The site on this putative YigZ family protein from Enterococcus posed a mixed chemical problem. The edge of a β-sheet offered polar backbone groups for hydrogen bonding, while the sheet's face and a neighbouring helix presented hydrophobic side chains interspersed with polar and charged ones.

Target sequence: MTKKAHPKANHNCYAFIVGQAPETHRSSDDGEPSGTAGIPMLDVLKGQKLTNTLAIVTRYFGGTKLGTGGLVRAYAHSTKSAVIKAGLIEKRLESAVTIFIDYSNLNQTNYFLEAKQINTLSTEFLQEVALTISTEHPEIIKAELIELLNGRVRFEDGLKTFYDYPILQAD

Starting minibinder, 64 residues: MKGRLVFVRARLPNGDELYVLVQVNDDDEEKREEMVREVRENGPPNLLEEDGAEYEIIYEVDLR

Modelled complex:
Amino acid sequence: MTKKAHPKANHNCYAFIVGQAPETHRSSDDGEPSGTAGIPMLDVLKGQKLTNTLAIVTRYFGGTKLGTGGLVRAYAHSTKSAVIKAGLIEKRLESAVTIFIDYSNLNQTNYFLEAKQINTLSTEFLQEVALTISTEHPEIIKAELIELLNGRVRFEDGLKTFYDYPILQAD
Amino acid sequence: MKGRLVFVRARLPNGDELYVLVQVNDDDEEKREEMVREVRENGPPNLLEEDGAEYEIIYEVDLR
């Protein structure tokens, strides 16, 4: 564990997030101007909801010179590119669907949605319950809900939107 | 800024696992390759200061 005393050898800038509830966060600029490397990198990890991840960007001093704003963008971009290239996040195209059900079916419908890990965007309590969800496979979910609720359900389609999802790789 | 990513999985002695994304950025291609070789042979910088960590390189790739 010997530190090298050469101030221009390398910048080993880093950010990590470890654990879930509670999470531990840390970052370092390692000789870059304050706030230009570690924090931008950490913000990327936080924005992508990653945990148990350590990002390190090593650069040799002496290349293209960037101002403070340029460094912030460079470290954020480098970290984001590495996360994407490593396959730690994926983009999923999801469709919004509004589900109209009787109040008596609300608990059963919520249980189904939770088991499928489907995001509920909103719930409106009208003469019937209107649940707006987001899903990759709206036609499959509709068919399953029709069967679950004995056809006592109606749908309205909404917009498609891309969402970023972390990919947990246990192996 | 041109770089190379070395994607590593670390297993700590306490059984915890984490992903280590080592990005080596250097305008000098020869220096970049030297730094990547160091990571390949000796693992990522030990910034967590954990003795006994095991490292597995999952892949290496150029970033553009």
């Amino acid at each position: 564990m010997t530190k090298k005393a050469h101030p221009k050898a390398n910048h080993n800038c880093y950010a990590f997030i470890v654990g879930q509830a509670p999470e531990t966060h840390r970052s370092s600029d390692d000789g870059e101007p304050s706030g230009t490397a570690g924090i931008p990198m950490l913000d990327v990890l936080k924005g992508q909801k990653l945990t148990n991840t350590l990002a390190i960007v090593t650069r040799y001093f002496g290349g293209t010179k960037l101002g403070t704003g340029g460094l912030v963008r460079a470290y954020a971009h480098s970290t984001k590119s590495a996360v994407i290239k490593a396959g730690l996040i994926e983009k999923r195209l999801e469709s919004a669907v509004t589900i109209f059900i009787d109040y008596s079916n609300l608990n059963q419908t919520n249980y189904f949605l939770e088991a499928k890990q489907i995001n509920t965007l909103s719930t409106e309590f009208l003469q019937e319950v209107a649940l707006t969800i987001s899903t990759e496979h709206p036609e499959i979910i509709k068919a399953e809900l029709i069967e679950l609720l004995n056809g006592r359900v109606r749908f309205e389609d909404g917009l498609k939107t891309f969402y970023d999802y972390p990919i947990l790789q246990a192996d | 800024m041109k770089g190379r990513l070395v994607f590593v999985r670390a297993r700590l002695p306490n059984g915890d696992e984490l992903y280590v994304l080592v990005q080596v950025n250097d305008d000098d291609e020869e220096k970049r390759e030297e730094m990547v070789r160091e990571v390949r042979e000796n693992g990522p910088p030990n910034l967590l200061e954990e003795d006994g960590a095991e490292y597995e390189i999952i892949y290496e790739v150029d970033l553009r």

The binder's second strand ran along that edge, with Y19, L21, Q23 and N25 making backbone hydrogen bonds to the target strand from N52 to Y60. Its first and third strands met the target helix around K85, and its second helix lay against the sheet.

All structures and outcomes described here were computed predictions, and none was tested experimentally. Each candidate was made from, and compared with, the best design up to that point, called the template.

## Candidate 1: E17→Q

Predicted affinity fell with E17→Q. In the template, this second-strand glutamate only grazed target N52, yet the neutral amide left the binder without a reliable placement. So slight a contact did not explain the loss.

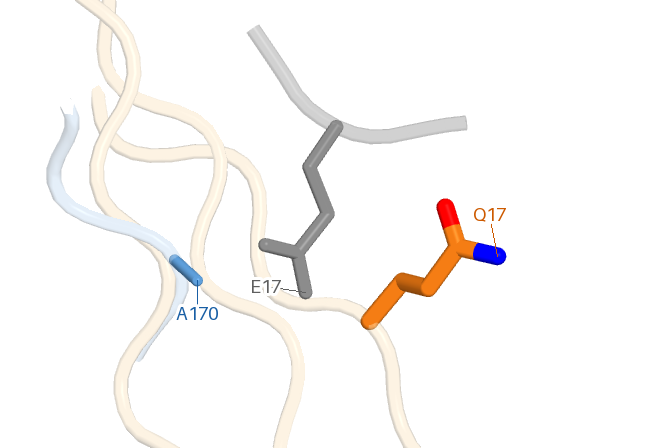
E17→Q, overlaid on the template's pose, with the old side chain gray, the new one orange and target A170 blue. The close-ups each come from a single predicted structure, whose polar contacts are dashed; the text follows the consensus of the predictions, so the two can differ.

## Candidate 2: M1→W

With M1→W the binder was predicted to bind better, and it became the template. The N-terminal methionine had rested against target R59. Tryptophan kept that contact and also reached A74 and Y75 on the target helix, suggesting that its broad indole ring covered surface that the slender methionine had missed.

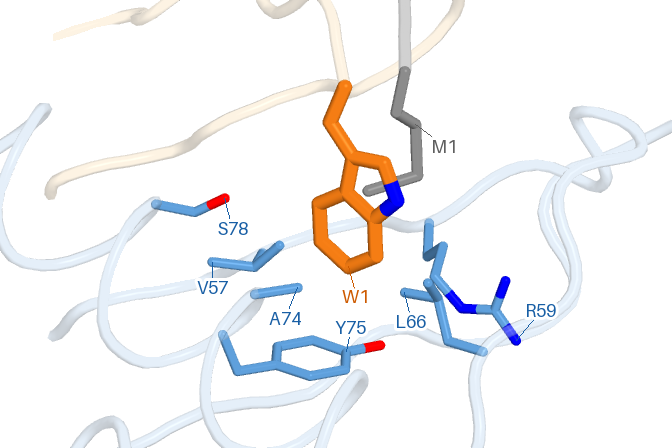
M1→W with target V57, R59, L66, A74, Y75 and S78.

## Candidate 3: N46→H and Y59→W

Together, N46→H and Y59→W were predicted to be strongly deleterious. Binder N46, in the second helix, had no persistent target contact, whereas Y59, in the third strand, had hydrogen-bonded to the backbone of target K85 and A86. The candidate had no dependable pose. Loss of the tyrosine hydroxyl was a plausible cause, but neither substitution was tried alone.

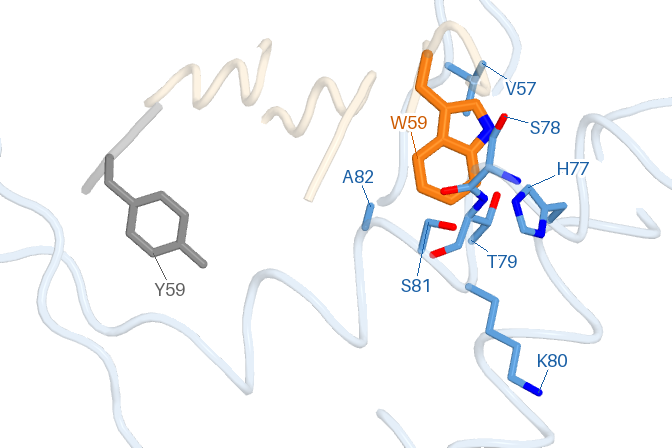
Y59→W, overlaid on the template's pose, with target V57 and H77 through A82.

## Candidate 4: Y19→N

Y19→N was expected to help and was carried forward. Asparagine preserved the second strand's backbone hydrogen bonds to target N52 and L54, still touched target L88, and added packing against target T53. Binder V61 meanwhile lost contact with target K85. The strand pairing apparently needed no aromatic ring here.

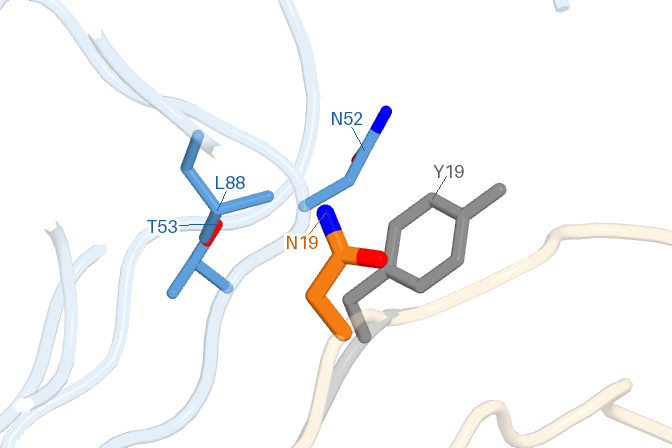
Y19→N beside target N52, T53 and L88.

## Candidate 5: L21→K

Predicted affinity fell sharply with L21→K. Leucine, midway along the second strand, had paired with the backbone of target L54 and I56 while nestling against target A82, V83 and L88. Lysine retained only the pairing with I56, in an altered pose. This nonpolar pocket probably offered nothing to repay the cost of stripping water from a charge.

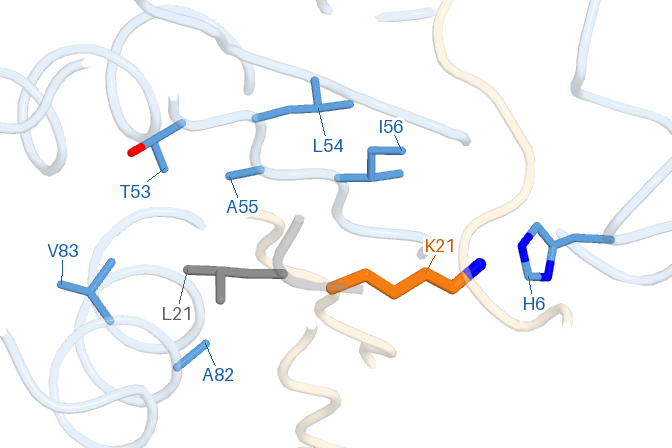
L21→K with target residues including L54, I56, A82 and V83.

## Candidate 6: L21→K and V24→Y

The combination of L21→K and V24→Y was predicted to bind far worse. Lysine paired with and lay against target I56, but had left the leucine's pocket. Binder V24 had brushed target T58, whereas tyrosine met target T53 in a changed pose. The added ring did not rescue the lysine.

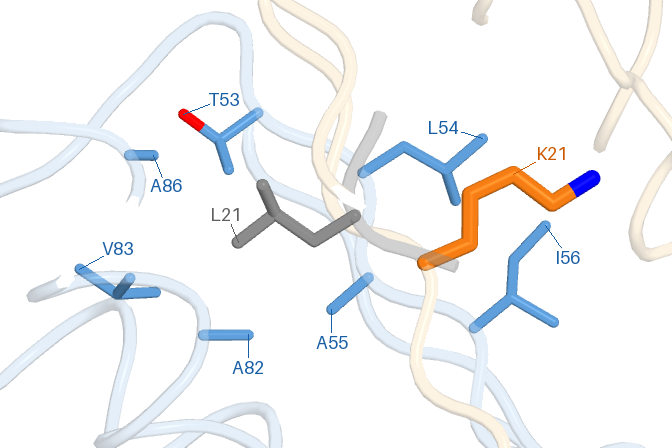
L21→K with target T53 through I56, A82, V83 and A86.

## Candidate 7: Q23→W

Q23→W was expected to hurt severely. Besides pairing with the backbone of target I56 and T58, this second-strand glutamine had fitted against target V57 and A82 and hydrogen-bonded to target S78. Tryptophan yielded no convincing pose, perhaps because its rigid ring was too large for the space between strand and helix.

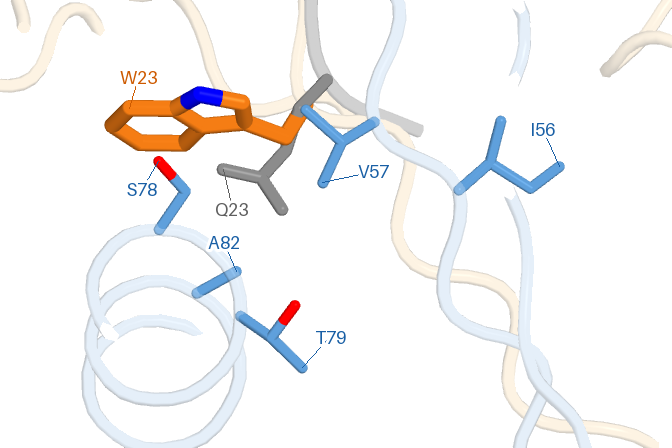
Q23→W among target I56, V57, S78, T79 and A82.

## Candidate 8: L21→R

L21→R brought a large drop in predicted affinity. The leucine's contacts with target A82, V83 and L88 gave way to an uncertain placement of the whole binder. As with lysine, a long, charged side chain seemed ill suited to the pocket.

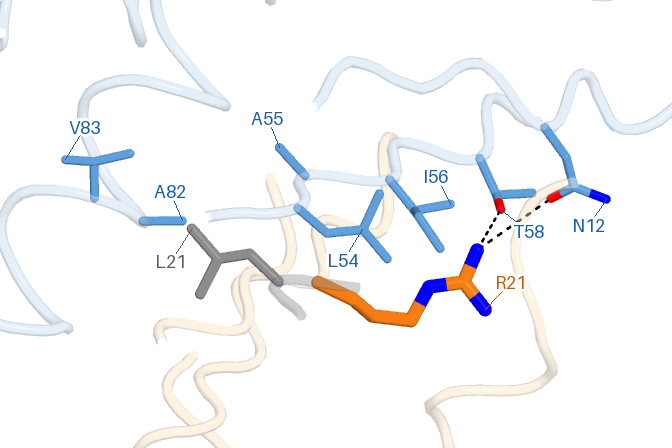
L21→R with target residues including L54, I56, A82 and V83.

## Candidate 9: Q23→F

The Q23→F candidate was predicted to bind worse. Phenylalanine maintained the backbone pairing and touched target V57 and S78, but gave up the hydrogen bonds to S78 and the packing on target A82. Gains elsewhere, including binder W1 against target L71, did not compensate. Both aromatic substitutions pointed to a preference for a slimmer, polar side chain.

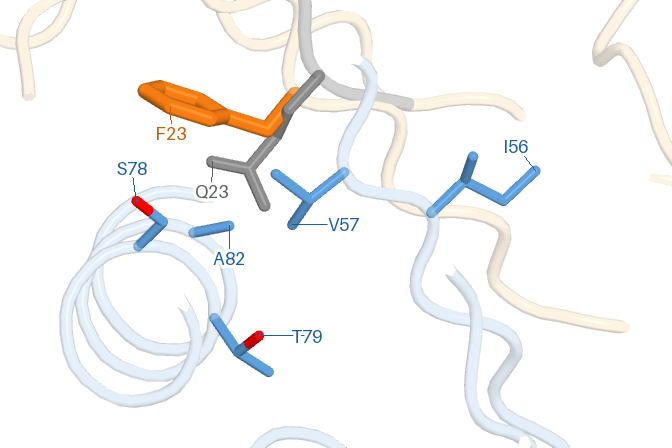
Q23→F among target I56, V57, S78, T79 and A82.

## Candidate 10: L21→I

L21→I was predicted to be highly deleterious. Isoleucine kept the leucine's contacts and even added target A86, but binder L5 and Q23 both lost target A82, among other shifts. Branching next to the backbone may have disturbed the fit, although the contacts hardly accounted for so large a loss. Hydrophobicity alone appeared insufficient.

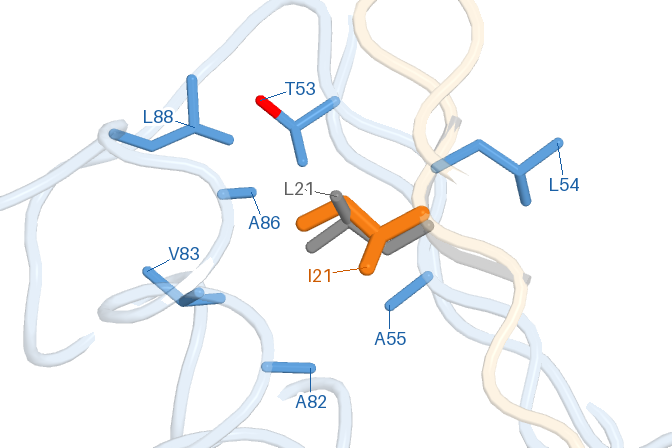
L21→I with target T53, L54, A55, A82, V83, A86 and L88.

## Candidate 11: L18→F and L21→S

With L18→F and L21→S, predicted affinity fell steeply. Binder L18, also on the second strand, had leaned on target N52, and L21 had filled the nonpolar pocket; afterwards no reliable pose emerged. A small, polar serine would be expected to fill that pocket poorly, but the phenylalanine's share of the loss could not be separated.

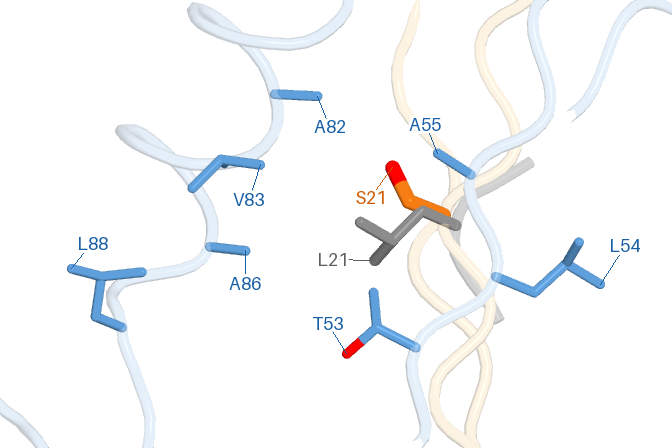
L21→S with target T53, L54, A55, A82, V83, A86 and L88.

## Candidate 12: P45→V

P45→V was expected to hurt binding. Proline, in the loop before the binder's second helix, had sat against target I56. Valine made no lasting contact, and binder L47 lost I56 as well. The proline ring may have held the loop in a shape that brought both residues to the sheet.

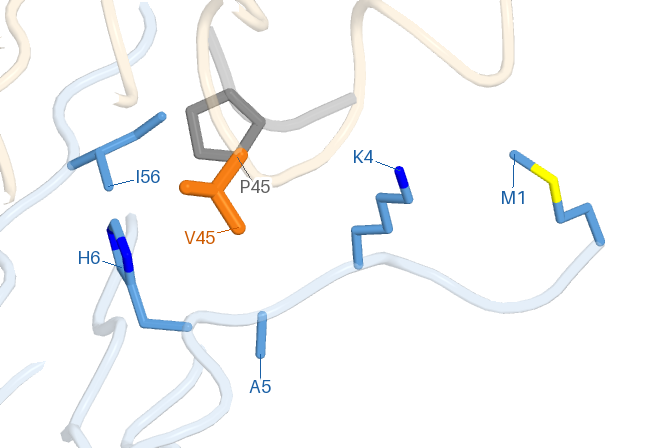
P45→V with target M1, K4, A5, H6 and I56.

## Candidate 13: M35→Y

M35→Y was predicted to be roughly neutral and was not retained. Methionine, in the first helix, had only skimmed target Y60, while tyrosine packed against and hydrogen-bonded to target T58. Binder Y59 lost its packing on target A86, which may have offset the gain.

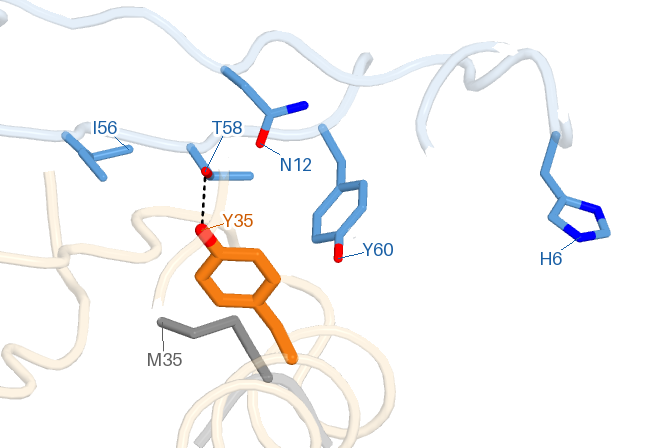
M35→Y with target H6, N12, I56, T58 and Y60.

## Candidate 14: L47→I

Predicted affinity rose with L47→I, which entered the template. From the second helix, leucine had touched target Y14 and I56; isoleucine also reached target F16 and L54. Its shape seemed to suit this hydrophobic face of the sheet, although contacts shifted elsewhere too: binder W1 gained target V57, binder L5 gained target K85 and A86, and binder D26 lost target Y60.

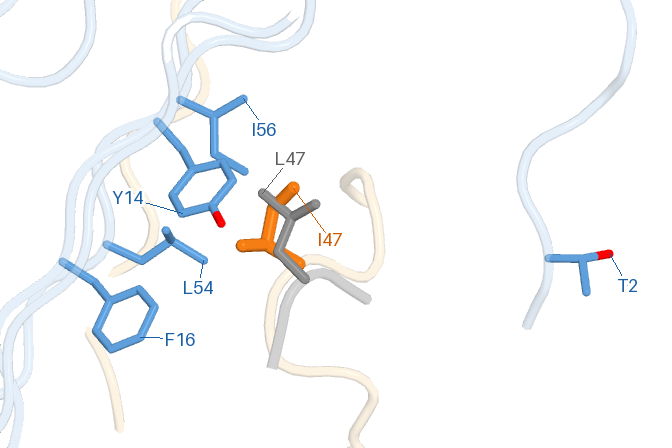
L47→I with target T2, Y14, F16, L54 and I56.

## Candidate 15: N42→R and D51→S

The binder carrying N42→R and D51→S was predicted to bind worse. Neither position, in the first and second helices respectively, held a steady target contact before or after. Binder W1 lost target V57, and binder Q23 rearranged its hydrogen bonds to the target helix, but no direct cause was apparent.

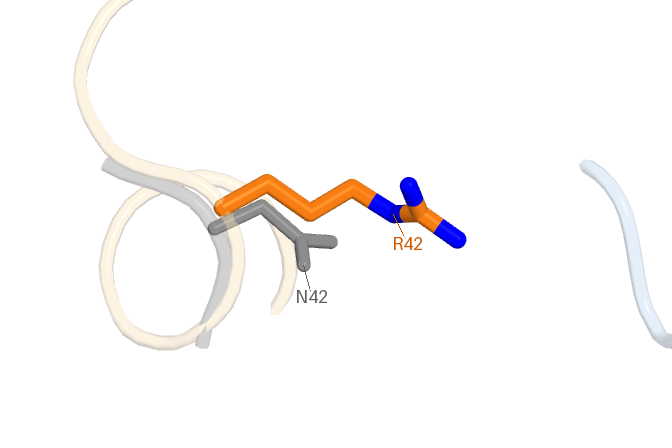
N42→R, with no target residue near enough to be drawn.

## Candidate 16: D62→S

D62→S lowered predicted affinity. The third-strand aspartate had made glancing contact with target K85, which serine did not sustain. A loose attraction between opposite charges may have been lost, though binder W1, L5 and L21 also each gave up some packing.

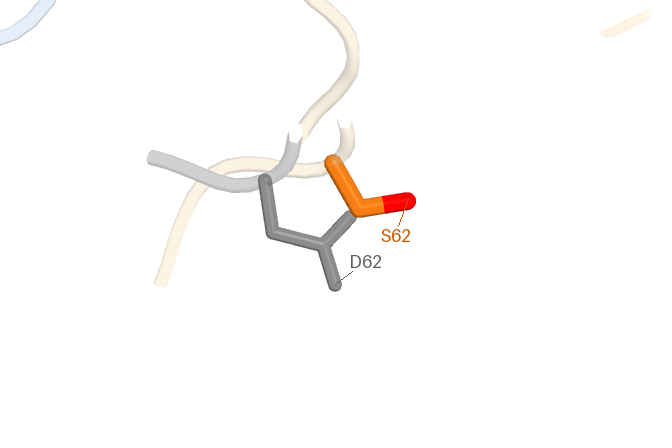
D62→S, with no target residue close enough to appear.

## Candidate 17: V61→W

V61→W was predicted to be deleterious. Valine, on the third strand, had touched target K85, and tryptophan extended to target A86 as well. Binder L5 lost A86, however, and binder W1 lost target V57, so the larger ring may have displaced useful packing.

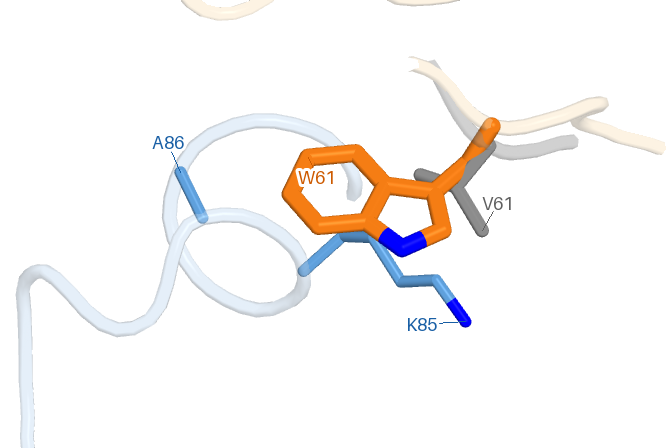
V61→W beside target K85 and A86.

## Candidate 18: N25→V and D51→L

N25→V and D51→L were together predicted to be beneficial, and both were kept. At the end of the second strand, valine gave up the asparagine's hydrogen bond to target S78, retained packing on target V57 and backbone pairing with T58, and added target R59. In the second helix, leucine reached target F16, where aspartate had lacked a steady partner. Binder L12 also gained target V18. Added nonpolar contact was a likely reason, but neither substitution could be credited alone.

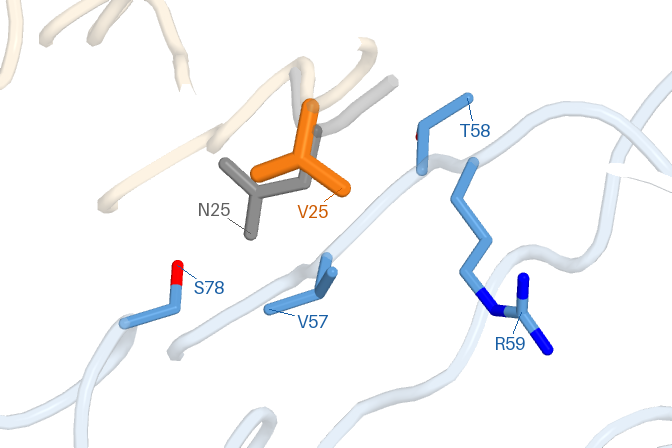
N25→V with target V57, T58, R59 and S78.

## The resulting design

Candidate 18 was the best overall, combining M1→W, Y19→N, N25→V, L47→I and D51→L. It had a confidently modelled interface and was predicted to bind far better than the starting design.

Final sequence: WKGRLVFVRARLPNGDELNVLVQVVDDDEEKREEMVREVRENGPPNILEELGAEYEIIYEVDLR

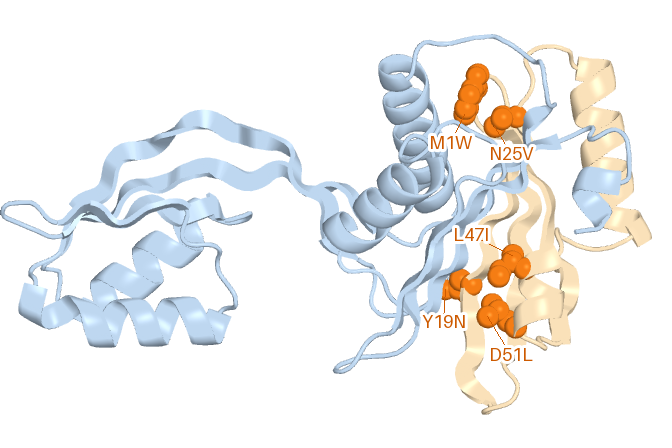
The final complex, with the target pale blue, the binder pale orange and side chains that differ from the start as orange spheres.

The predictions favored a binder strand paired, through positions 19, 21, 23 and 25, with the target backbone from N52 to T58. Along it they preferred leucine at 21 for the pocket of target A82, V83 and L88, glutamine at 23, and asparagine over tyrosine at 19. Around it they favored tryptophan at binder position 1 against target R59, A74 and Y75, and proline at 45 and isoleucine at 47 over the sheet. Valine at 25 and leucine at 51 were supported only as a pair.

The predictions argued against positive charge or β-branching at binder position 21, aromatic rings at 23, tryptophan at 61, and trading the acids at 17 and 62 for neutral polar residues. Extra contacts alone did not ensure higher predicted affinity: the site appeared to require a particular side-chain shape at each position.